The target is the bacterial lichenan-specific phosphotransferase enzyme IIA component.

Target sequence: MEELEMQIMNIIVNAGDCKNHAYEALKKAKEKKYEEAEKEMELAEDAIARAHDYQTAMIQKEASGEKVEFSVLFVHAQDHLMTTMSEKNLIQEIIELRKSINC

Starting nanobody, numbered sequentially along the chain: DVQLVESGGGLVQPGGSLRLSCAASESIPSDAWMAWYRQGPGEQRELVAVIFGNGRTIYADSVKGRFTISRDNAKNMVYLLMSNLRPEDTAVYYCNRIGYGPWGQGTQVTVSS

Predicted structure:
Amino acid sequence: MEELEMQIMNIIVNAGDCKNHAYEALKKAKEKKYEEAEKEMELAEDAIARAHDYQTAMIQKEASGEKVEFSVLFVHAQDHLMTTMSEKNLIQEIIELRKSINC
Amino acid sequence: DVQLVESGGGLVQPGGSLRLSCAASESIPSDAWMAWYRQGPGEQRELVAVIFGNGRTIYADSVKGRFTISRDNAKNMVYLLMSNLRPEDTAVYYCNRIGYGPWGQGTQVTVSS
């Protein structure tokens, strides 16, 4: 039970880390520090990959016939993951737009 | 934004105890989820302990029974009481609100004989 909650929390934590790096990248892009923005986006990609690894582990358990207890905490973690992925992708597009406008 | 400053680290022998503190620059929402993390040499930052808004706590298996996270909302403080410390607990410890950044400088804990 507590181990499952820690796994779910790791989805949230890594999604949050991704969001933090993505918004830091946007901040750097607003300052026209595009190389630093790229490095921050790289860190964001690393973080979301870790969040996906935790999610994949839970999916593998269910696919193997193991019962994964439904919980509000798990739903909350999926919300964090999904919204963070969307925000990261949009930020990436915004950064590319800023680069093309400031050429 | 809220700034978080970690303190209380140091050099301690195996079996020893330390109490880490995390001071927030502003009031932390009473329902915010706060956590302690650690990062050992050459390792990824890992989640160690979480305290939920209702005061419930959860811990990584590696520290369960030895570490206690707590908070004092009136003082804008989060604490980590570490007991029975082991060499593998050596790391830089960070405090943060779950899902938010940026990270503080952390506080170094070194467990060595």

None of these binders has been made or assayed, so all structures and binding effects are predictions.

## Trial 1: Positions 56 and 59

Arg56→Asn + Tyr59→Phe alters two CDR2 residues: Arg56 forms a salt bridge with target Glu5, and the Tyr59 backbone hydrogen-bonds to target Glu2. Predicted affinity falls sharply, and the starting design remains the reference. The variant has no reliable pose. Losing the salt bridge is a plausible cause, though neither edit is isolated.

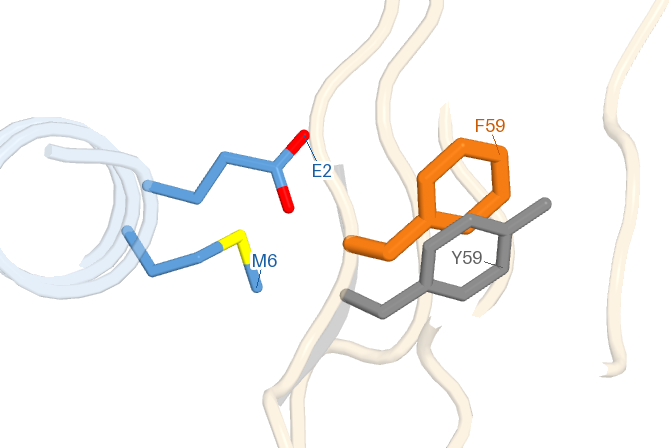
Tyr59→Phe, with the old side chain gray, the new one orange, and target Glu2 and Met6 blue. In every panel, a dashed line is a polar contact in that particular model; a bond that most other predictions lack is treated as absent in the text.

## Trial 2: Positions 98 and 102

In CDR3, Ile98→Gln + Pro102→His replaces an isoleucine resting on target Met9 and Ile12 and a proline grazing target Asn20. The pair is inferior by the score. Its placement is uncertain, but a long polar glutamine may suit that hydrophobic patch poorly.

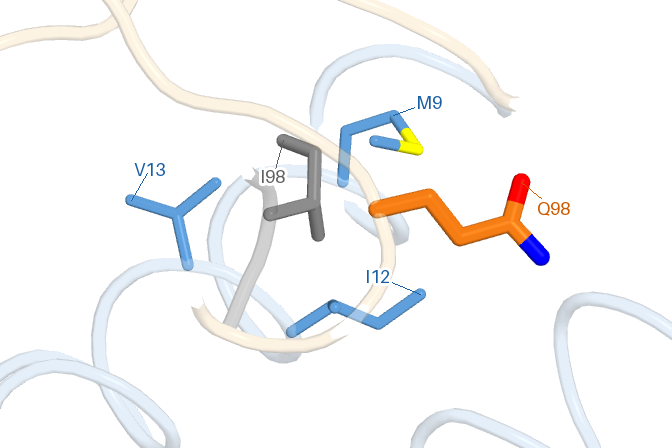
Ile98→Gln beside target Met9, Ile12 and Val13.

## Trial 3: Position 98

Ile98→Thr shortens the same side chain over target Met9 and Ile12. Predicted affinity rises, and this variant becomes the reference. Thr98 lies against target Met9 and Val13, while the binder's Gly101 backbone gains a hydrogen bond to target Asn20. A smaller residue that is still β-branched may let the loop settle differently.

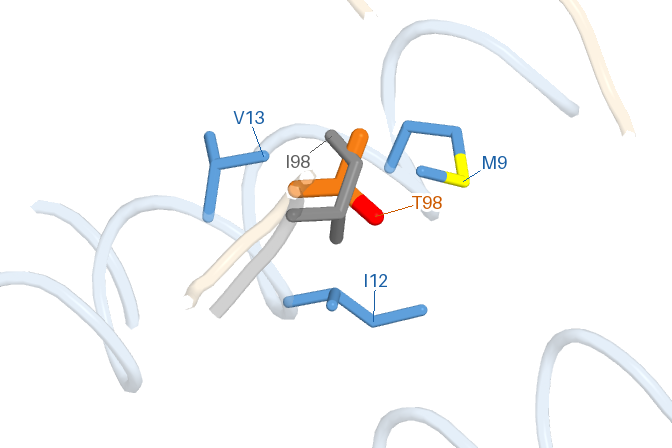
Ile98→Thr with target Met9, Ile12 and Val13.

## Trial 4: Positions 58 and 98

Ile58→Lys + Thr98→Val changes the residue covering target Glu2, Glu5 and Met6, and the one meeting target Met9 and Val13. The result is far inferior by the score and cannot be placed with confidence. Valine is close to threonine in shape, so suspicion leans toward lysine, which may sacrifice packing despite the nearby glutamates.

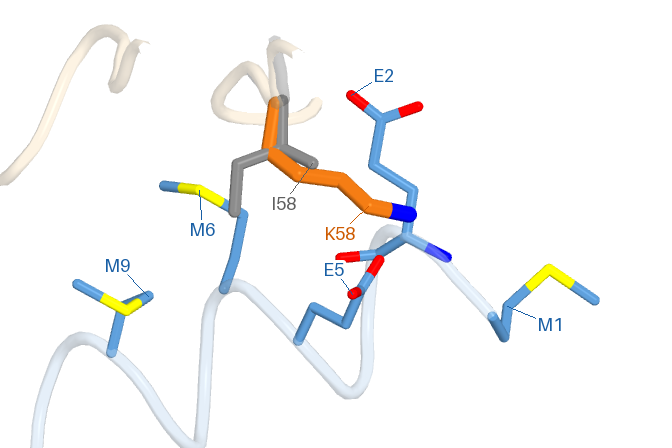
Ile58→Lys, laid onto the reference pose, near target Glu2, Glu5, Met6 and Met9.

## Trial 5: Position 50

Val50→Asp puts an acid where valine touches target Met9. Predicted affinity falls steeply. No dependable pose emerges, but the likely cost is stripping water from a carboxylate to set it against nonpolar methionine.

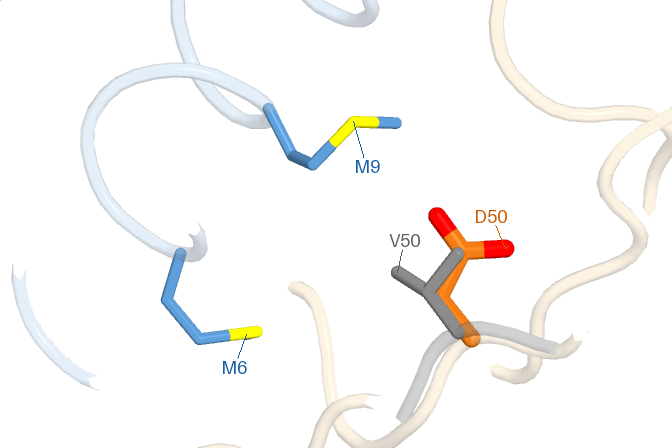
Val50→Asp, overlaid on the reference pose, with target Met6 and Met9.

## Trial 6: Positions 99 and 101

Gly99→Asp + Gly101→Ser adds side chains to CDR3, where Gly99 skims target Ile12, Val13 and Gly16, and Gly101 hydrogen-bonds to target Asn20. Predicted affinity is essentially unchanged, and the reference stays. Neither new residue holds a steady contact, and binder Trp103 loses its hydrogen bond to target Asp17. The lost bonds may therefore contribute little.

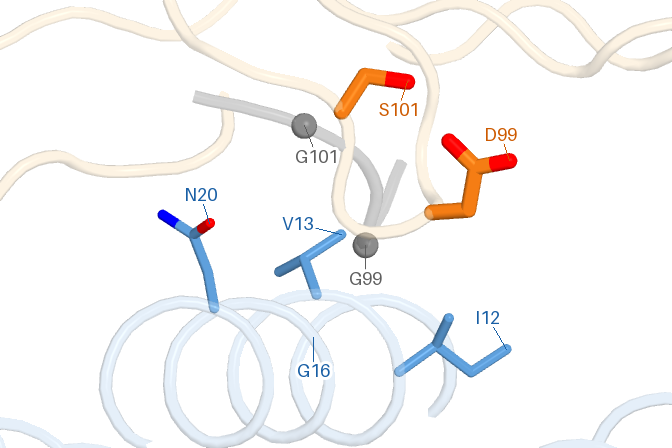
Gly99→Asp + Gly101→Ser with target Ile12, Val13, Gly16 and Asn20.

## Trial 7: Position 98

Thr98→His brings a ring to the site facing target Met9 and Val13. By the score, it is far inferior. There is no trustworthy pose to inspect, though histidine is plausibly too bulky and polar here.

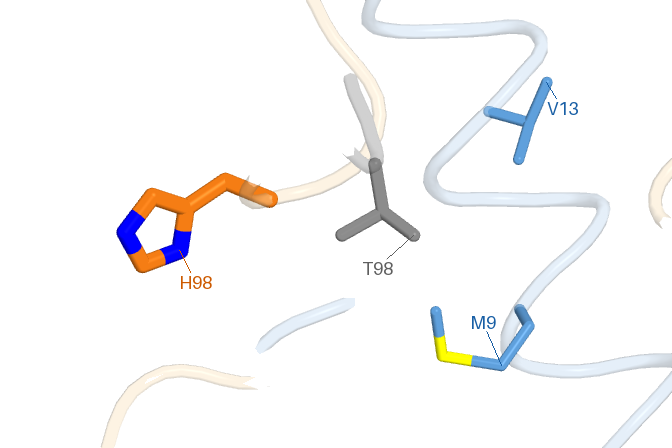
Thr98→His beside target Met9 and Val13.

## Trial 8: Position 101

Gly101→Pro replaces the glycine whose backbone bonds to target Asn20. Predicted affinity falls. Proline rests against that asparagine without the bond, while binder Gln44 gains contact with target Arg50 and binder Arg45 forms a salt bridge with target Asp17. Proline's constraint on the loop may outweigh these gains.

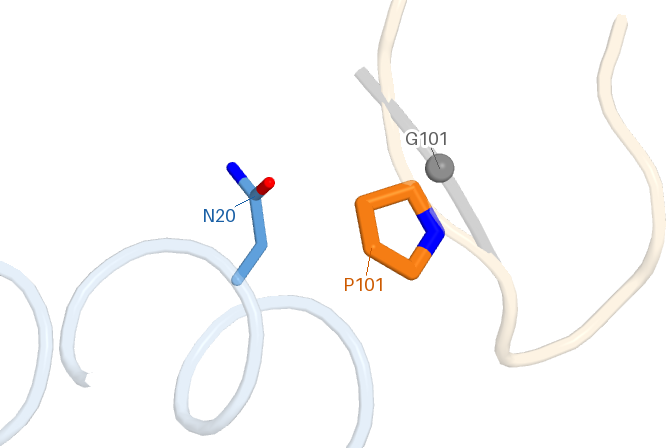
Gly101→Pro next to target Asn20.

## Trial 9: Positions 59 and 99

Tyr59→Arg + Gly99→Asn changes the tyrosine bonded through its backbone to target Glu2 and the glycine brushing target Ile12, Val13 and Gly16. The pair is superior by the score, and both edits enter the reference.

Arg59 keeps the backbone bond and adds a salt bridge to the same glutamate, whereas Asn99 only grazes target Gly16 and His80. Binder Tyr100 gains contact with target Asn20, and binder Trp103 loses its bond to target Asp17. The new charge pair is the likeliest benefit, although the edits are not separated.

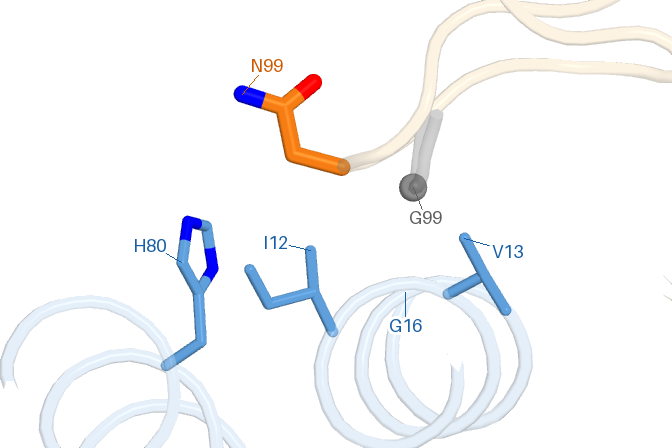
Gly99→Asn among target Ile12, Val13, Gly16 and His80.

## Trial 10: Positions 98 and 101

Thr98→Ile + Gly101→Arg acts on a reference in which Thr98 contacts target Met9 and Gly101 only just reaches target Asn20. Predicted affinity rises, and both edits are carried forward.

Ile98 covers target Met9 and Val13, and Arg101 forms a salt bridge with target Asp17 while lying along target Asn20. Binder Asn99 now sits against target Ile12 and hydrogen-bonds to its backbone. Binder Gln44 meets target Arg50, while binder Tyr100 leaves target Lys19 and Asn20. Since threonine outscores isoleucine in trial 3, arginine may drive this gain, or the altered loop may now prefer isoleucine.

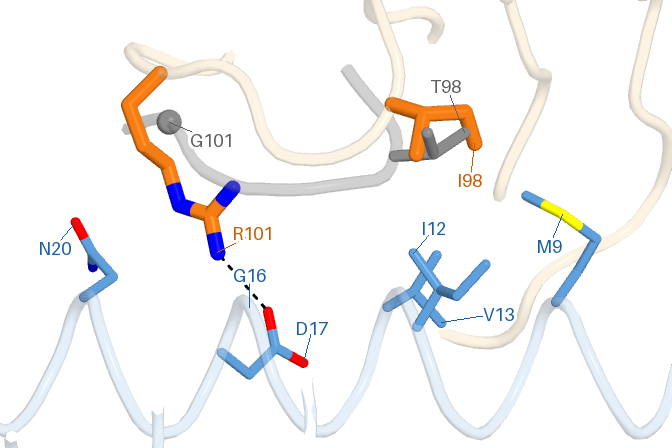
Thr98→Ile + Gly101→Arg with target Met9, Val13, Asp17 and Asn20.

## Trial 11: Positions 50 and 58

Val50→Ala + Ile58→Leu trims the side chain on target Met9 and reshapes the one on target Glu2, Glu5 and Met6. Predicted affinity falls a long way. Ala50 has no stable contact, and Leu58 trades target Met6 for Met9. Binder Phe52 loses target Met9, and binder Trp33 loses target Leu73 and His76. This cluster appears to need the right shape as well as hydrophobicity.

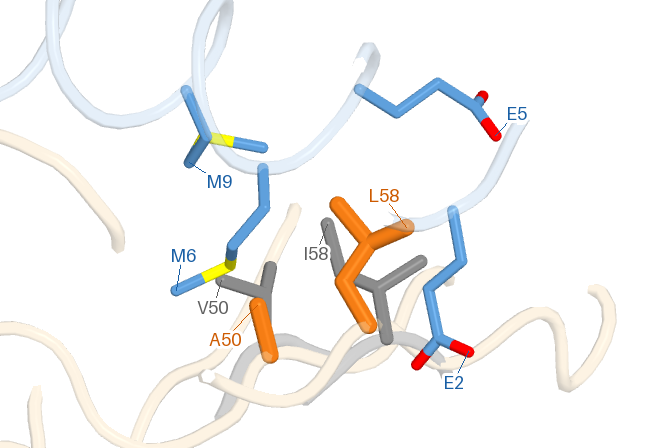
Val50→Ala + Ile58→Leu with target Glu2, Glu5, Met6 and Met9.

## Trial 12: Positions 59 and 99

Arg59→Tyr + Asn99→Gly restores the starting residues at sites engaging target Glu2 and Ile12, respectively. The reversion is far inferior by the score. Tyr59 retains only the backbone bond, and Gly99 makes no lasting contact. Binder Trp33 and Val50 lose target His76 and Met9, respectively, and the salt bridge from Arg101 to target Asp17 disappears. That bridge seems to need support from other positions.

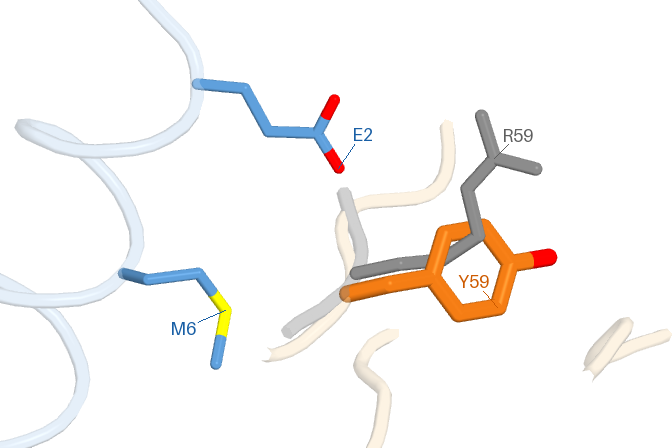
Arg59→Tyr near target Glu2 and Met6.

## Trial 13: Positions 58 and 59

Ile58→Met + Arg59→Ser alters neighbours that both engage target Glu2, with Ile58 also touching target Glu5 and Met6. Predicted affinity falls heavily. Met58 keeps the latter two contacts, but neither new residue holds Glu2, which binder Lys64 now leans on. Arg101 again loses its bridge to target Asp17. A looser grip on target Glu2 probably contributes.

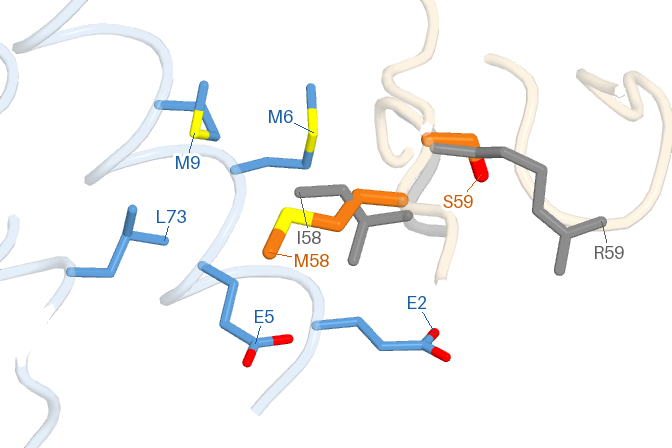
Ile58→Met + Arg59→Ser with target Glu2, Glu5, Met6 and Met9.

## Trial 14: Positions 52 and 99

Phe52→Met + Asn99→Tyr replaces a ring on target Met9 and the amide bonded to the backbone of target Ile12. This design is far inferior by the score. Met52 merely brushes target Leu73, while Tyr99 contacts and hydrogen-bonds to target His80. Binder Trp33 loses target His76, and Arg101 its salt bridge. The new bond apparently cannot repay these losses.

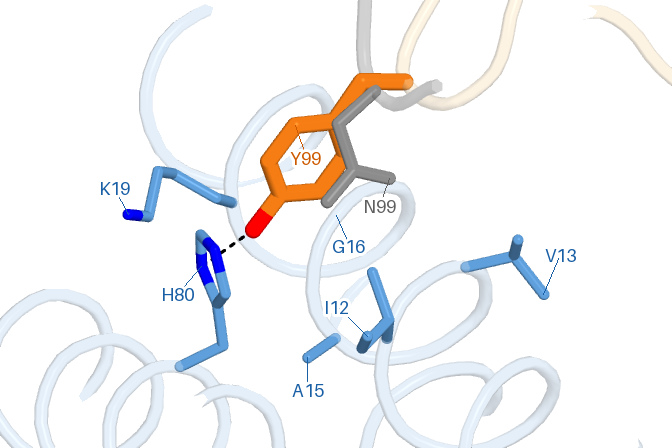
Asn99→Tyr with target Ile12, Val13, Gly16 and His80.

## Trial 15: Positions 58 and 98

Ile58→Val + Ile98→Asp shortens the residue on target Glu2, Glu5 and Met6 and charges the one on target Met9 and Val13. Predicted affinity falls sharply. Val58 keeps the same partners, but Asp98 has no steady one. Binder Trp33 loses target Leu73 and His76, Asn99 shifts its packing from target Ile12 to Gly16, and binder Tyr100 reaches target Lys19. An acid facing the hydrophobic patch is the more probable cause.

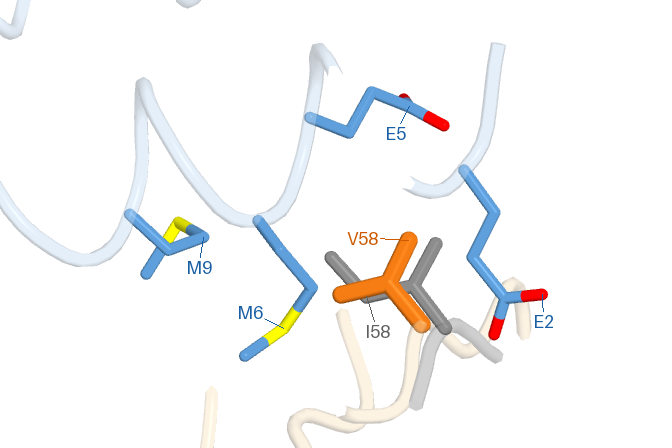
Ile58→Val beside target Glu2, Glu5, Met6 and Met9.

## Trial 16: Positions 52 and 59

Phe52→Ala + Arg59→Lys removes the ring on target Met9 and swaps the cation paired with target Glu2. The variant is inferior by the score. Ala52 holds no contact, and Lys59 only skims target Met6. Binder Ile58 loses target Glu2, and Trp33 loses target His76. Positive charge alone may not suffice at 59, though the missing ring confounds that reading.

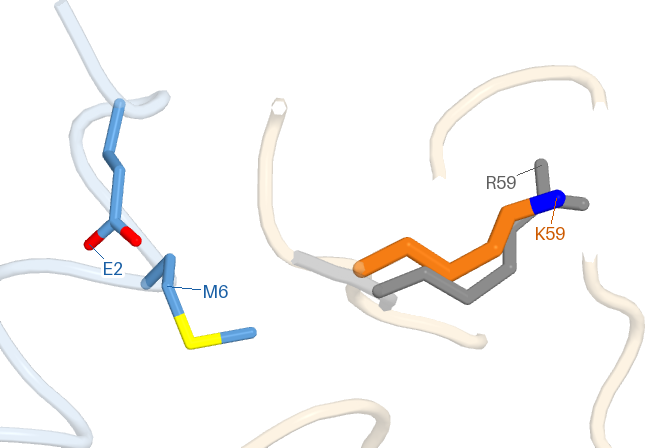
Arg59→Lys near target Glu2 and Met6.

## What the target wants

The best design comes from trial 10 and carries Tyr59→Arg + Gly99→Asn + Gly101→Arg, with position 98 back at isoleucine. It is far superior to the start by the score, and its interface is predicted with moderate confidence.

Final sequence: DVQLVESGGGLVQPGGSLRLSCAASESIPSDAWMAWYRQGPGEQRELVAVIFGNGRTIRADSVKGRFTISRDNAKNMVYLLMSNLRPEDTAVYYCNRINYRPWGQGTQVTVSS

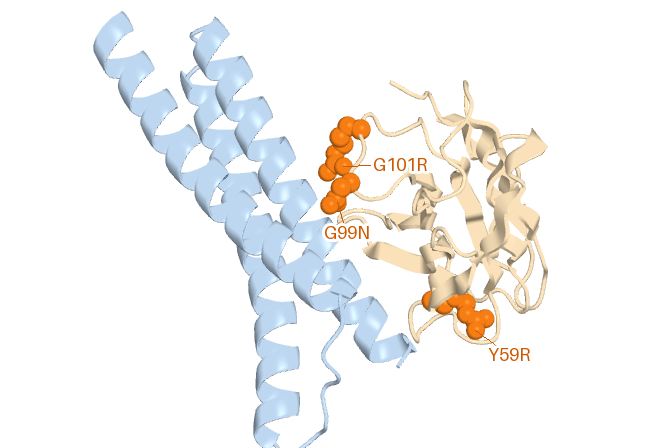
The final complex, with the target pale blue, the binder pale orange and the side chains that differ from the start as orange spheres.

The predictions favor a closely fitted hydrophobic cluster around the helix bearing target Met6, Met9 and Val13, supplied by binder Trp33, Leu47, Val50, Phe52, Ile58 and Ile98. Position 98 does best with a compact β-branched side chain, threonine or isoleucine depending on context.

Around this cluster, they favor arginines opposite the target's acids: binder Arg56, Arg59 and Arg101 pair with target Glu5, Glu2 and Asp17, respectively. A small amide at binder position 99 reaches the backbone of target Ile12. Support for these polar choices comes from paired edits, so their individual shares are uncertain.

Single edits argue against aspartate at binder position 50, histidine at 98 and proline at 101. Paired edits also caution against glutamine or aspartate at 98, tyrosine at 99, shrinking Val50, and replacing Phe52, Arg56, Ile58 or Arg59, even where the substitute looks conservative.